The target is the protein component of ribonuclease P from Eubacteriales, part of the enzyme that trims the 5′ ends of precursor tRNAs. The site is a largely helical surface, where a hydrophobic patch lies beside a run of charged side chains.

The target sequence is: MRSVPLKYNYEFSRVYKRGKFSTGRYLTVHCFRRPAGLKHNLTPIPADITRVGFCVNKKQLGAVGRNRARRLMRESYRLIEDGIPFGIDLIFTLRNLEEIPTFDEISKDMVSNLTRLGLLKNEV

The binder is a nanobody, and it starts as: QLQLVESGGGLVQAGGSMRLSCAASRNIADATVGWHRQAPGKQRELVAKISYGGTSYADSVKGRFTISRDNTKNTVYLQMNSLKVEDTAVYYCAAFVGREAEIYWGQGTQVTVSS

Every structure here is predicted, and every effect on binding is computed from those models rather than measured. Residues are numbered sequentially along each chain, without an antibody numbering scheme. Each mutant is built on the best design so far, the baseline, and compared with it.

We begin with I103F in CDR3, where the isoleucine rests against the target's L79, I80, S107 and V111. Predicted binding is far weaker. The mutant has no reliably modelled binding position, so its contacts can't be read, but a rigid ring may be too bulky for a space that suits isoleucine.

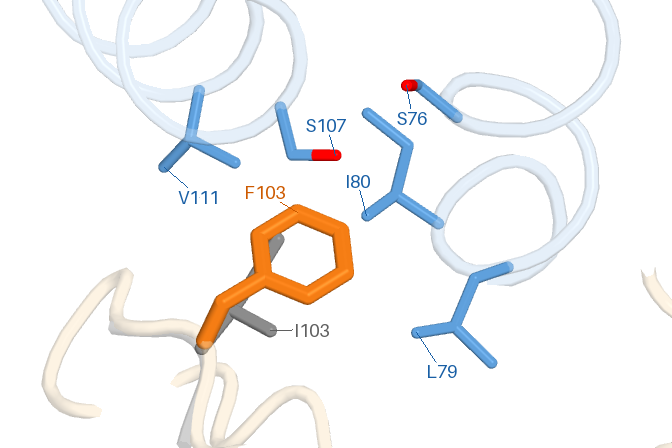
I103F is shown near target residues L79, I80, S107 and V111, with the old side chain in gray, the new one in orange and the target's residues in blue. Throughout, dashed lines are the polar contacts of just the one model drawn; the text goes by what most predictions agree on, which may be fewer bonds.

A101P changes a CDR3 alanine that only grazes the target's V111 and T115. Predicted binding is about the same, so alanine stays. Proline sits more fully against these residues and the target's L120, while the binder's E45 loses contact with the target's E75. The changes may offset each other.

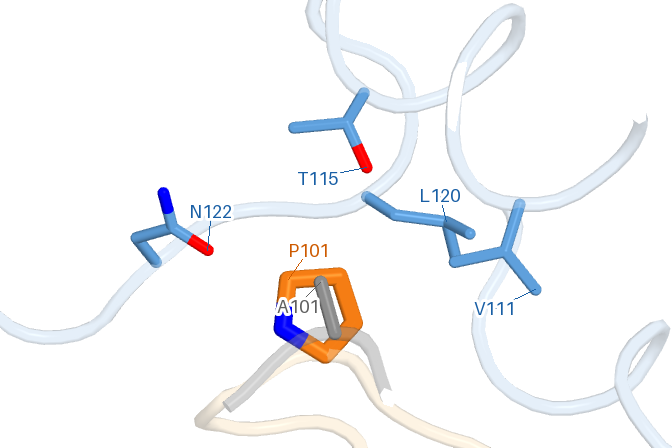
A101P is shown with target residues V111, T115, L120 and N122.

In CDR1, G34L replaces a glycine that lies just within reach of the target's L79. The result is a large predicted loss, with no trustworthy placement of the binder. Glycine has no side chain, and the surfaces probably come too close here to admit a leucine.

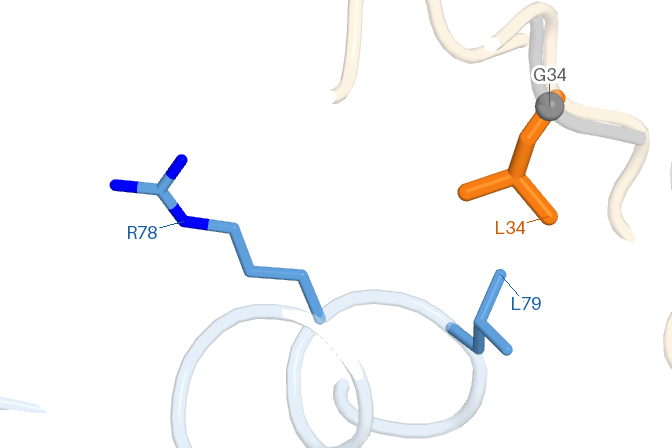
G34L is shown beside target residues R78 and L79.

The next mutant pairs K49N with I103Q. In CDR2, K49 forms salt bridges with the target's E81 and D82 and a hydrogen bond to the backbone of its R78, while I103 occupies the hydrophobic patch. The pair underperforms badly in silico and yields no convincing complex. Losing the positive charge could be responsible, as could placing a polar amide among hydrophobic side chains.

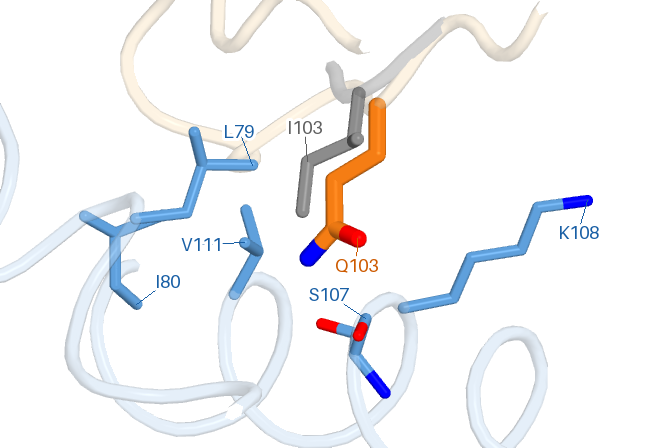
I103Q is overlaid on the baseline's pose, near target residues L79, I80, S107 and V111.

R99K and I103Y come together in CDR3, where the arginine touches the target's E123 and the isoleucine meets the patch around its L79. Predicted binding is much weaker, and the binder's position is uncertain. Lysine preserves the charge, making tyrosine the likelier cause, though this mutant cannot separate them.

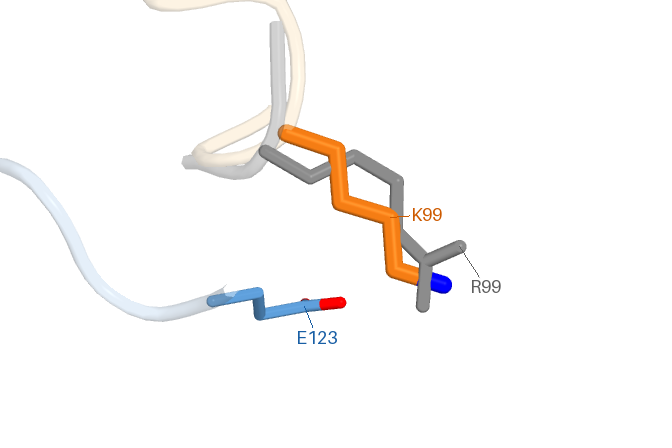
R99K is overlaid on the baseline's pose, beside target residue E123.

I103Y alone replaces the same isoleucine against the target's L79, I80, S107 and V111. It brings a large predicted loss, again without a dependable docking arrangement. Tyrosine is therefore enough to do the damage, plausibly through the same crowding as phenylalanine.

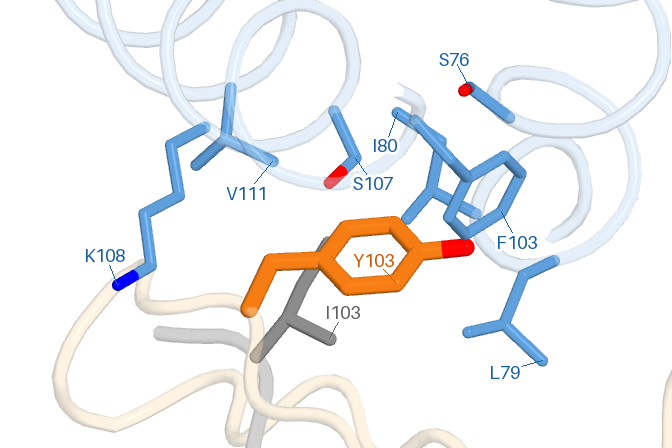
I103Y is shown among target residues S76, L79, I80, S107 and V111.

S56D alters a CDR2 serine that has no consistent contact with the target. This mutant outperforms the starting design in silico and becomes the baseline. Aspartate forms a salt bridge with the target's R78 and a hydrogen bond to the backbone of its M1, and the binder's A94 now meets the target's L79. The gain probably comes from giving an idle position polar partners.

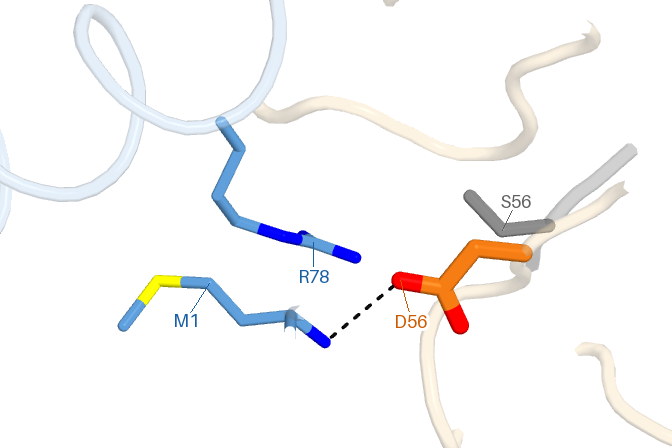
S56D is shown with target residues M1 and R78.

Nearby, G53R replaces a CDR2 glycine that also lacks a steady partner. Predicted binding is far stronger, and the substitution joins S56D in the baseline. Arginine lies against the target's R2, D82 and F86, and the backbone of the binder's G54 gains a hydrogen bond to that R2. The long side chain appears to add enough contact to outweigh both its closeness to the positive R2 and the loss of the salt bridge between the binder's D56 and the target's R78.

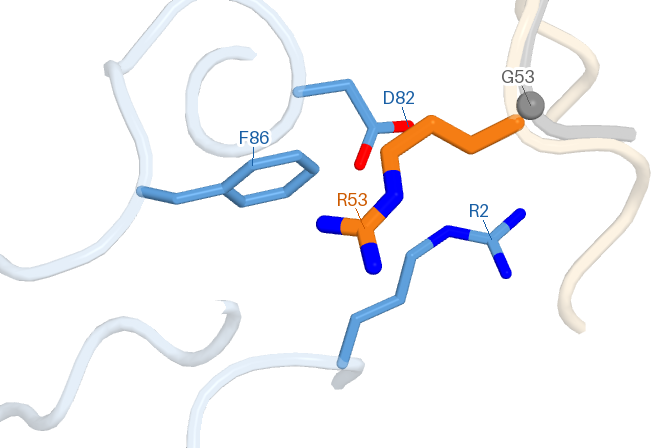
G53R is shown with target residues R2, D82 and F86.

R53Y exchanges that arginine, spanning the target's R2, D82 and F86, for an aromatic ring. Predicted binding is weaker. Tyrosine keeps D82 and F86 but lets go of R2, and the binder's Y52 loses its hold on the target's D82. Relieving the like-charge pairing apparently does not repay the lost contact.

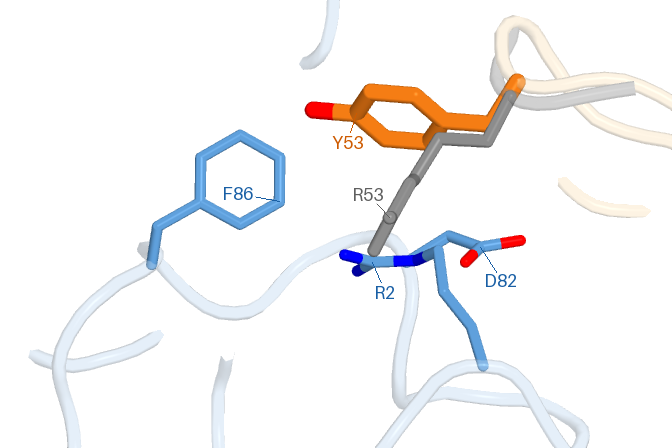
R53Y is shown beside target residues R2, D82 and F86.

S51D and F96M change two loops at once. S51 in CDR2 hydrogen-bonds to the target's D82, and F96 in CDR3 nestles against its L79, I80, V111 and L120. The predicted loss is large, leaving no reliable model of the complex. Aspartate could repel D82, and flexible methionine may cover the patch less well than a ring, but neither effect is isolated.

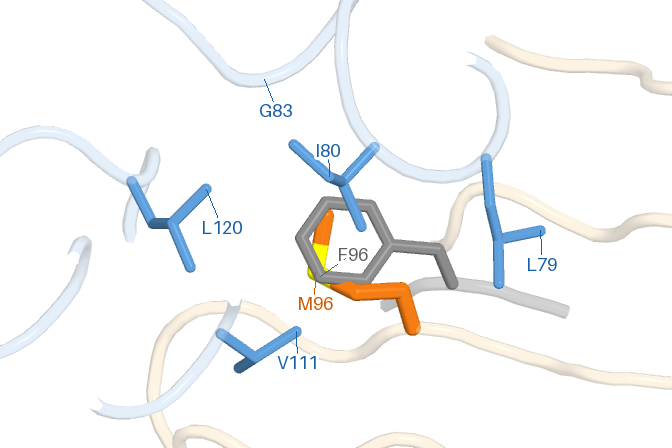
F96M is shown among target residues L79, I80, V111 and L120.

A101R returns to the CDR3 alanine that skims the target's V111 and T115. The mutant roughly matches the baseline in silico and is not kept. Arginine leans on the target's T115 and hydrogen-bonds to the backbone of its L120, while the binder's A94 slips off the target's L79. As with proline, extra contact here brings no clear benefit.

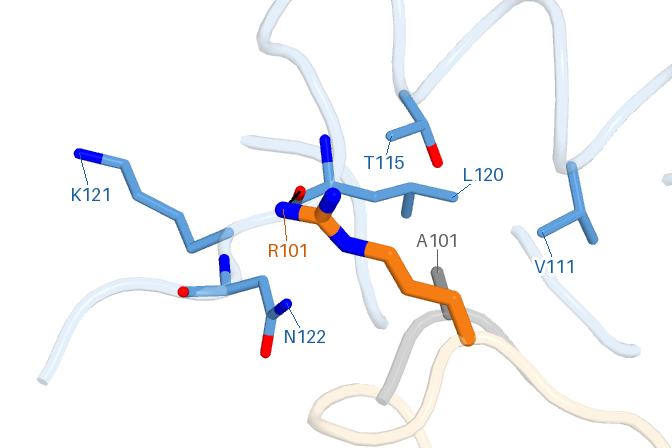
A101R is shown with target residues V111, T115 and L120.

I103Y now appears on the baseline carrying S56D and G53R, where isoleucine still contacts the target's L79, I80, S107 and V111. It underperforms by a wide margin in silico. Tyrosine keeps those neighbours and adds a hydrogen bond to the backbone of the target's S76, but the binder's G54 and A94 lose the target's R2 and L79, respectively. Making room for the ring may shift the rest of the interface.

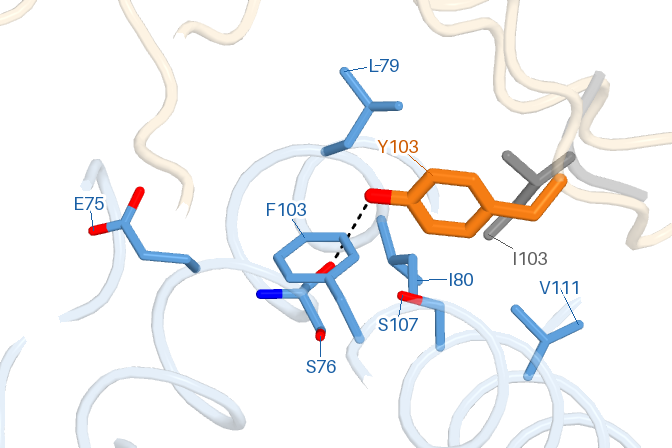
I103Y is shown with target residues S76, L79, I80, S107 and V111.

R53Q and R99Y replace two binder arginines, the first lying across the target's R2, D82 and F86 and the second now just brushing its N122. Together they give a predicted loss. Glutamine hydrogen-bonds to R2 and the D82 backbone but misses F86, and the binder's G54 and T55 lose their backbone bonds to R2. Tyrosine stays as peripheral as the arginine it replaces, so position 53 is the more plausible cause, though unproven.

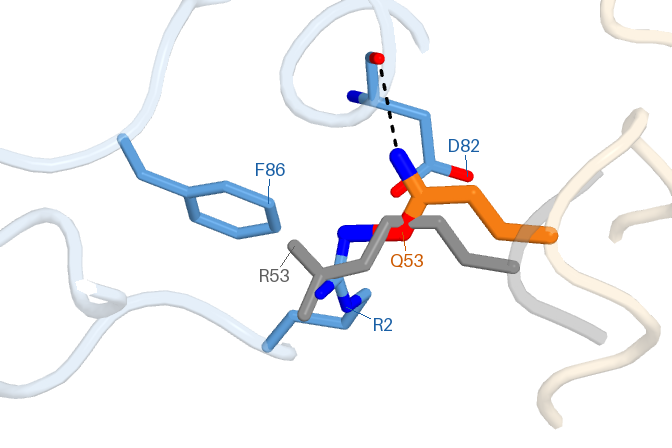
R53Q is shown with target residues R2, D82 and F86.

G54M adds a side chain to the CDR2 glycine whose backbone bonds to the target's R2. Predicted binding is far weaker. Methionine reaches the target's M1, but the backbone bond disappears, along with the contacts between the binder's Y52 and the target's D82. Glycine may permit a loop shape that methionine cannot easily adopt.

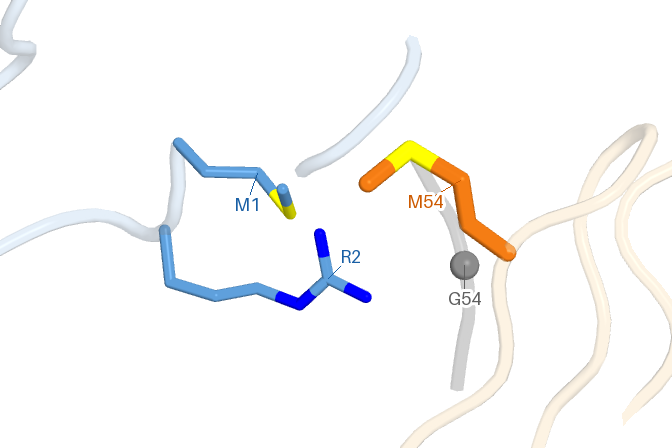
G54M is shown beside target residues M1 and R2.

Y57F removes the hydroxyl from a CDR2 tyrosine at the fringe of the target's R78. Predicted binding is essentially unchanged, and tyrosine stays. Phenylalanine makes the same glancing contact, suggesting that the hydroxyl contributes little.

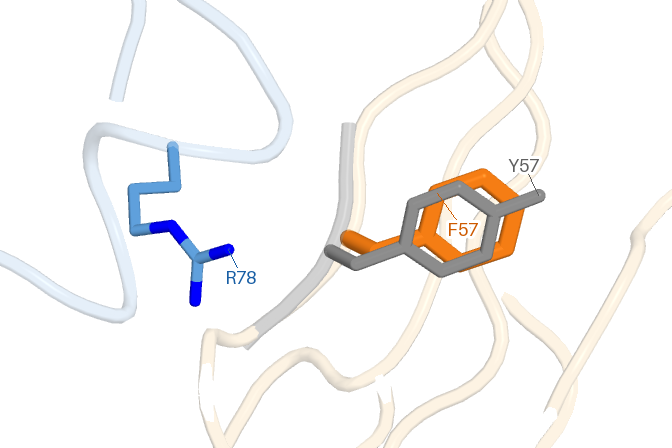
Y57F is shown beside target residue R78.

S51Y comes with R99Q. The CDR2 serine touches and hydrogen-bonds to the target's D82, while the CDR3 arginine hardly reaches its N122. This mutant underperforms heavily in silico. Tyrosine still touches D82 but makes no hydrogen bond, and the binder's neighbouring Y52 loses D82 too. Glutamine remains marginal, so crowding at position 51 is the likelier explanation, although the substitutions are not tested separately.

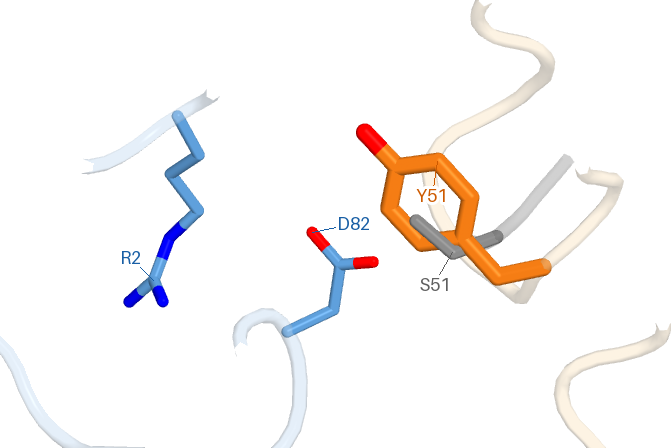
S51Y is shown with target residues R2 and D82.

A58E puts a negative charge on a CDR2 position where alanine lightly touches the target's R78. There is no clear predicted gain or loss, and the baseline stands. Glutamate also only grazes R78, forming no salt bridge despite the opposite charges.

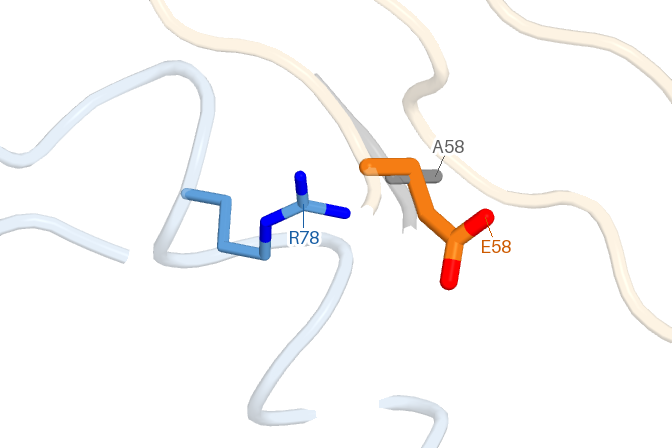
A58E is shown beside target residue R78.

Y52R and G98L alter CDR2 and CDR3 together. The tyrosine rests on the target's D82 and bonds to its backbone, while the glycine scarcely meets the target's L120. Predicted binding is stronger, and both substitutions are kept. Arginine has no steady target contact, whereas leucine settles against the target's G83, L120 and N122. The binder's A94 loses the target's L79. Leucine's added packing is a reasonable explanation, but the gain can only be assigned to the pair.

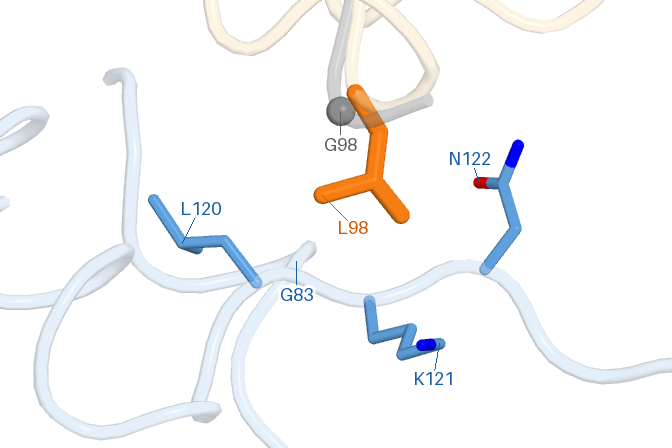
G98L is shown with target residues G83, L120, K121 and N122.

The best design overall carries Y52R, G53R, S56D and G98L. It far outperforms the starting nanobody in silico, and its interface is modelled with confidence.

Its sequence is: QLQLVESGGGLVQAGGSMRLSCAASRNIADATVGWHRQAPGKQRELVAKISRRGTDYADSVKGRFTISRDNTKNTVYLQMNSLKVEDTAVYYCAAFVLREAEIYWGQGTQVTVSS

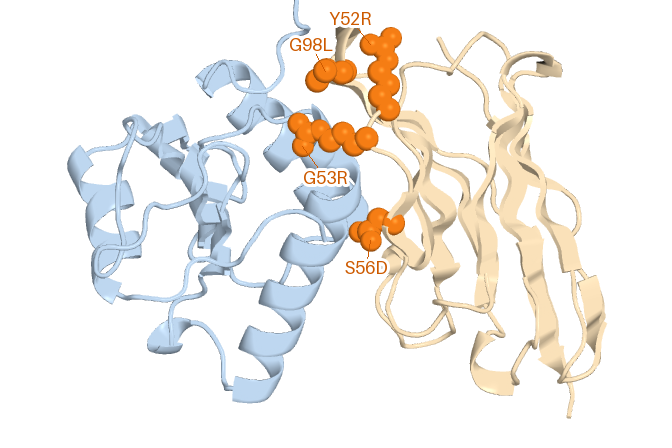
The whole final complex is shown with the target in pale blue, the binder in pale orange and the side chains that differ from the start as orange spheres.

The predictions favor a binder that covers the target's L79, I80, V111 and L120 with well-fitted hydrophobic side chains. The binder's F96 and I103 do this, with T32 and H36 alongside and L98 extending the contact toward the target's G83 and N122. The framework contributes too: R44 and W105 meet the target's F103, E45 pairs with its R71, and the L46 backbone bonds to its E75 and R78.

Around the target's acidic E81 and D82, the models favor a CDR2 with positive K49, small hydrogen-bonding S51 and a long arginine at 53 that also reaches the target's R2 and F86. Glycine at 54 and aspartate at 56 engage the target's N-terminus. Binder positions 57, 58 and 101 tolerate the substitutions tried, without benefit.

The predictions argue most clearly against aromatic rings at binder position 103 and bulky replacements for G34 or G54. With less certainty, since these changes come only in pairs, they also discourage making position 103 polar, removing the K49 charge or the F96 ring, and putting an acidic or large side chain at 51.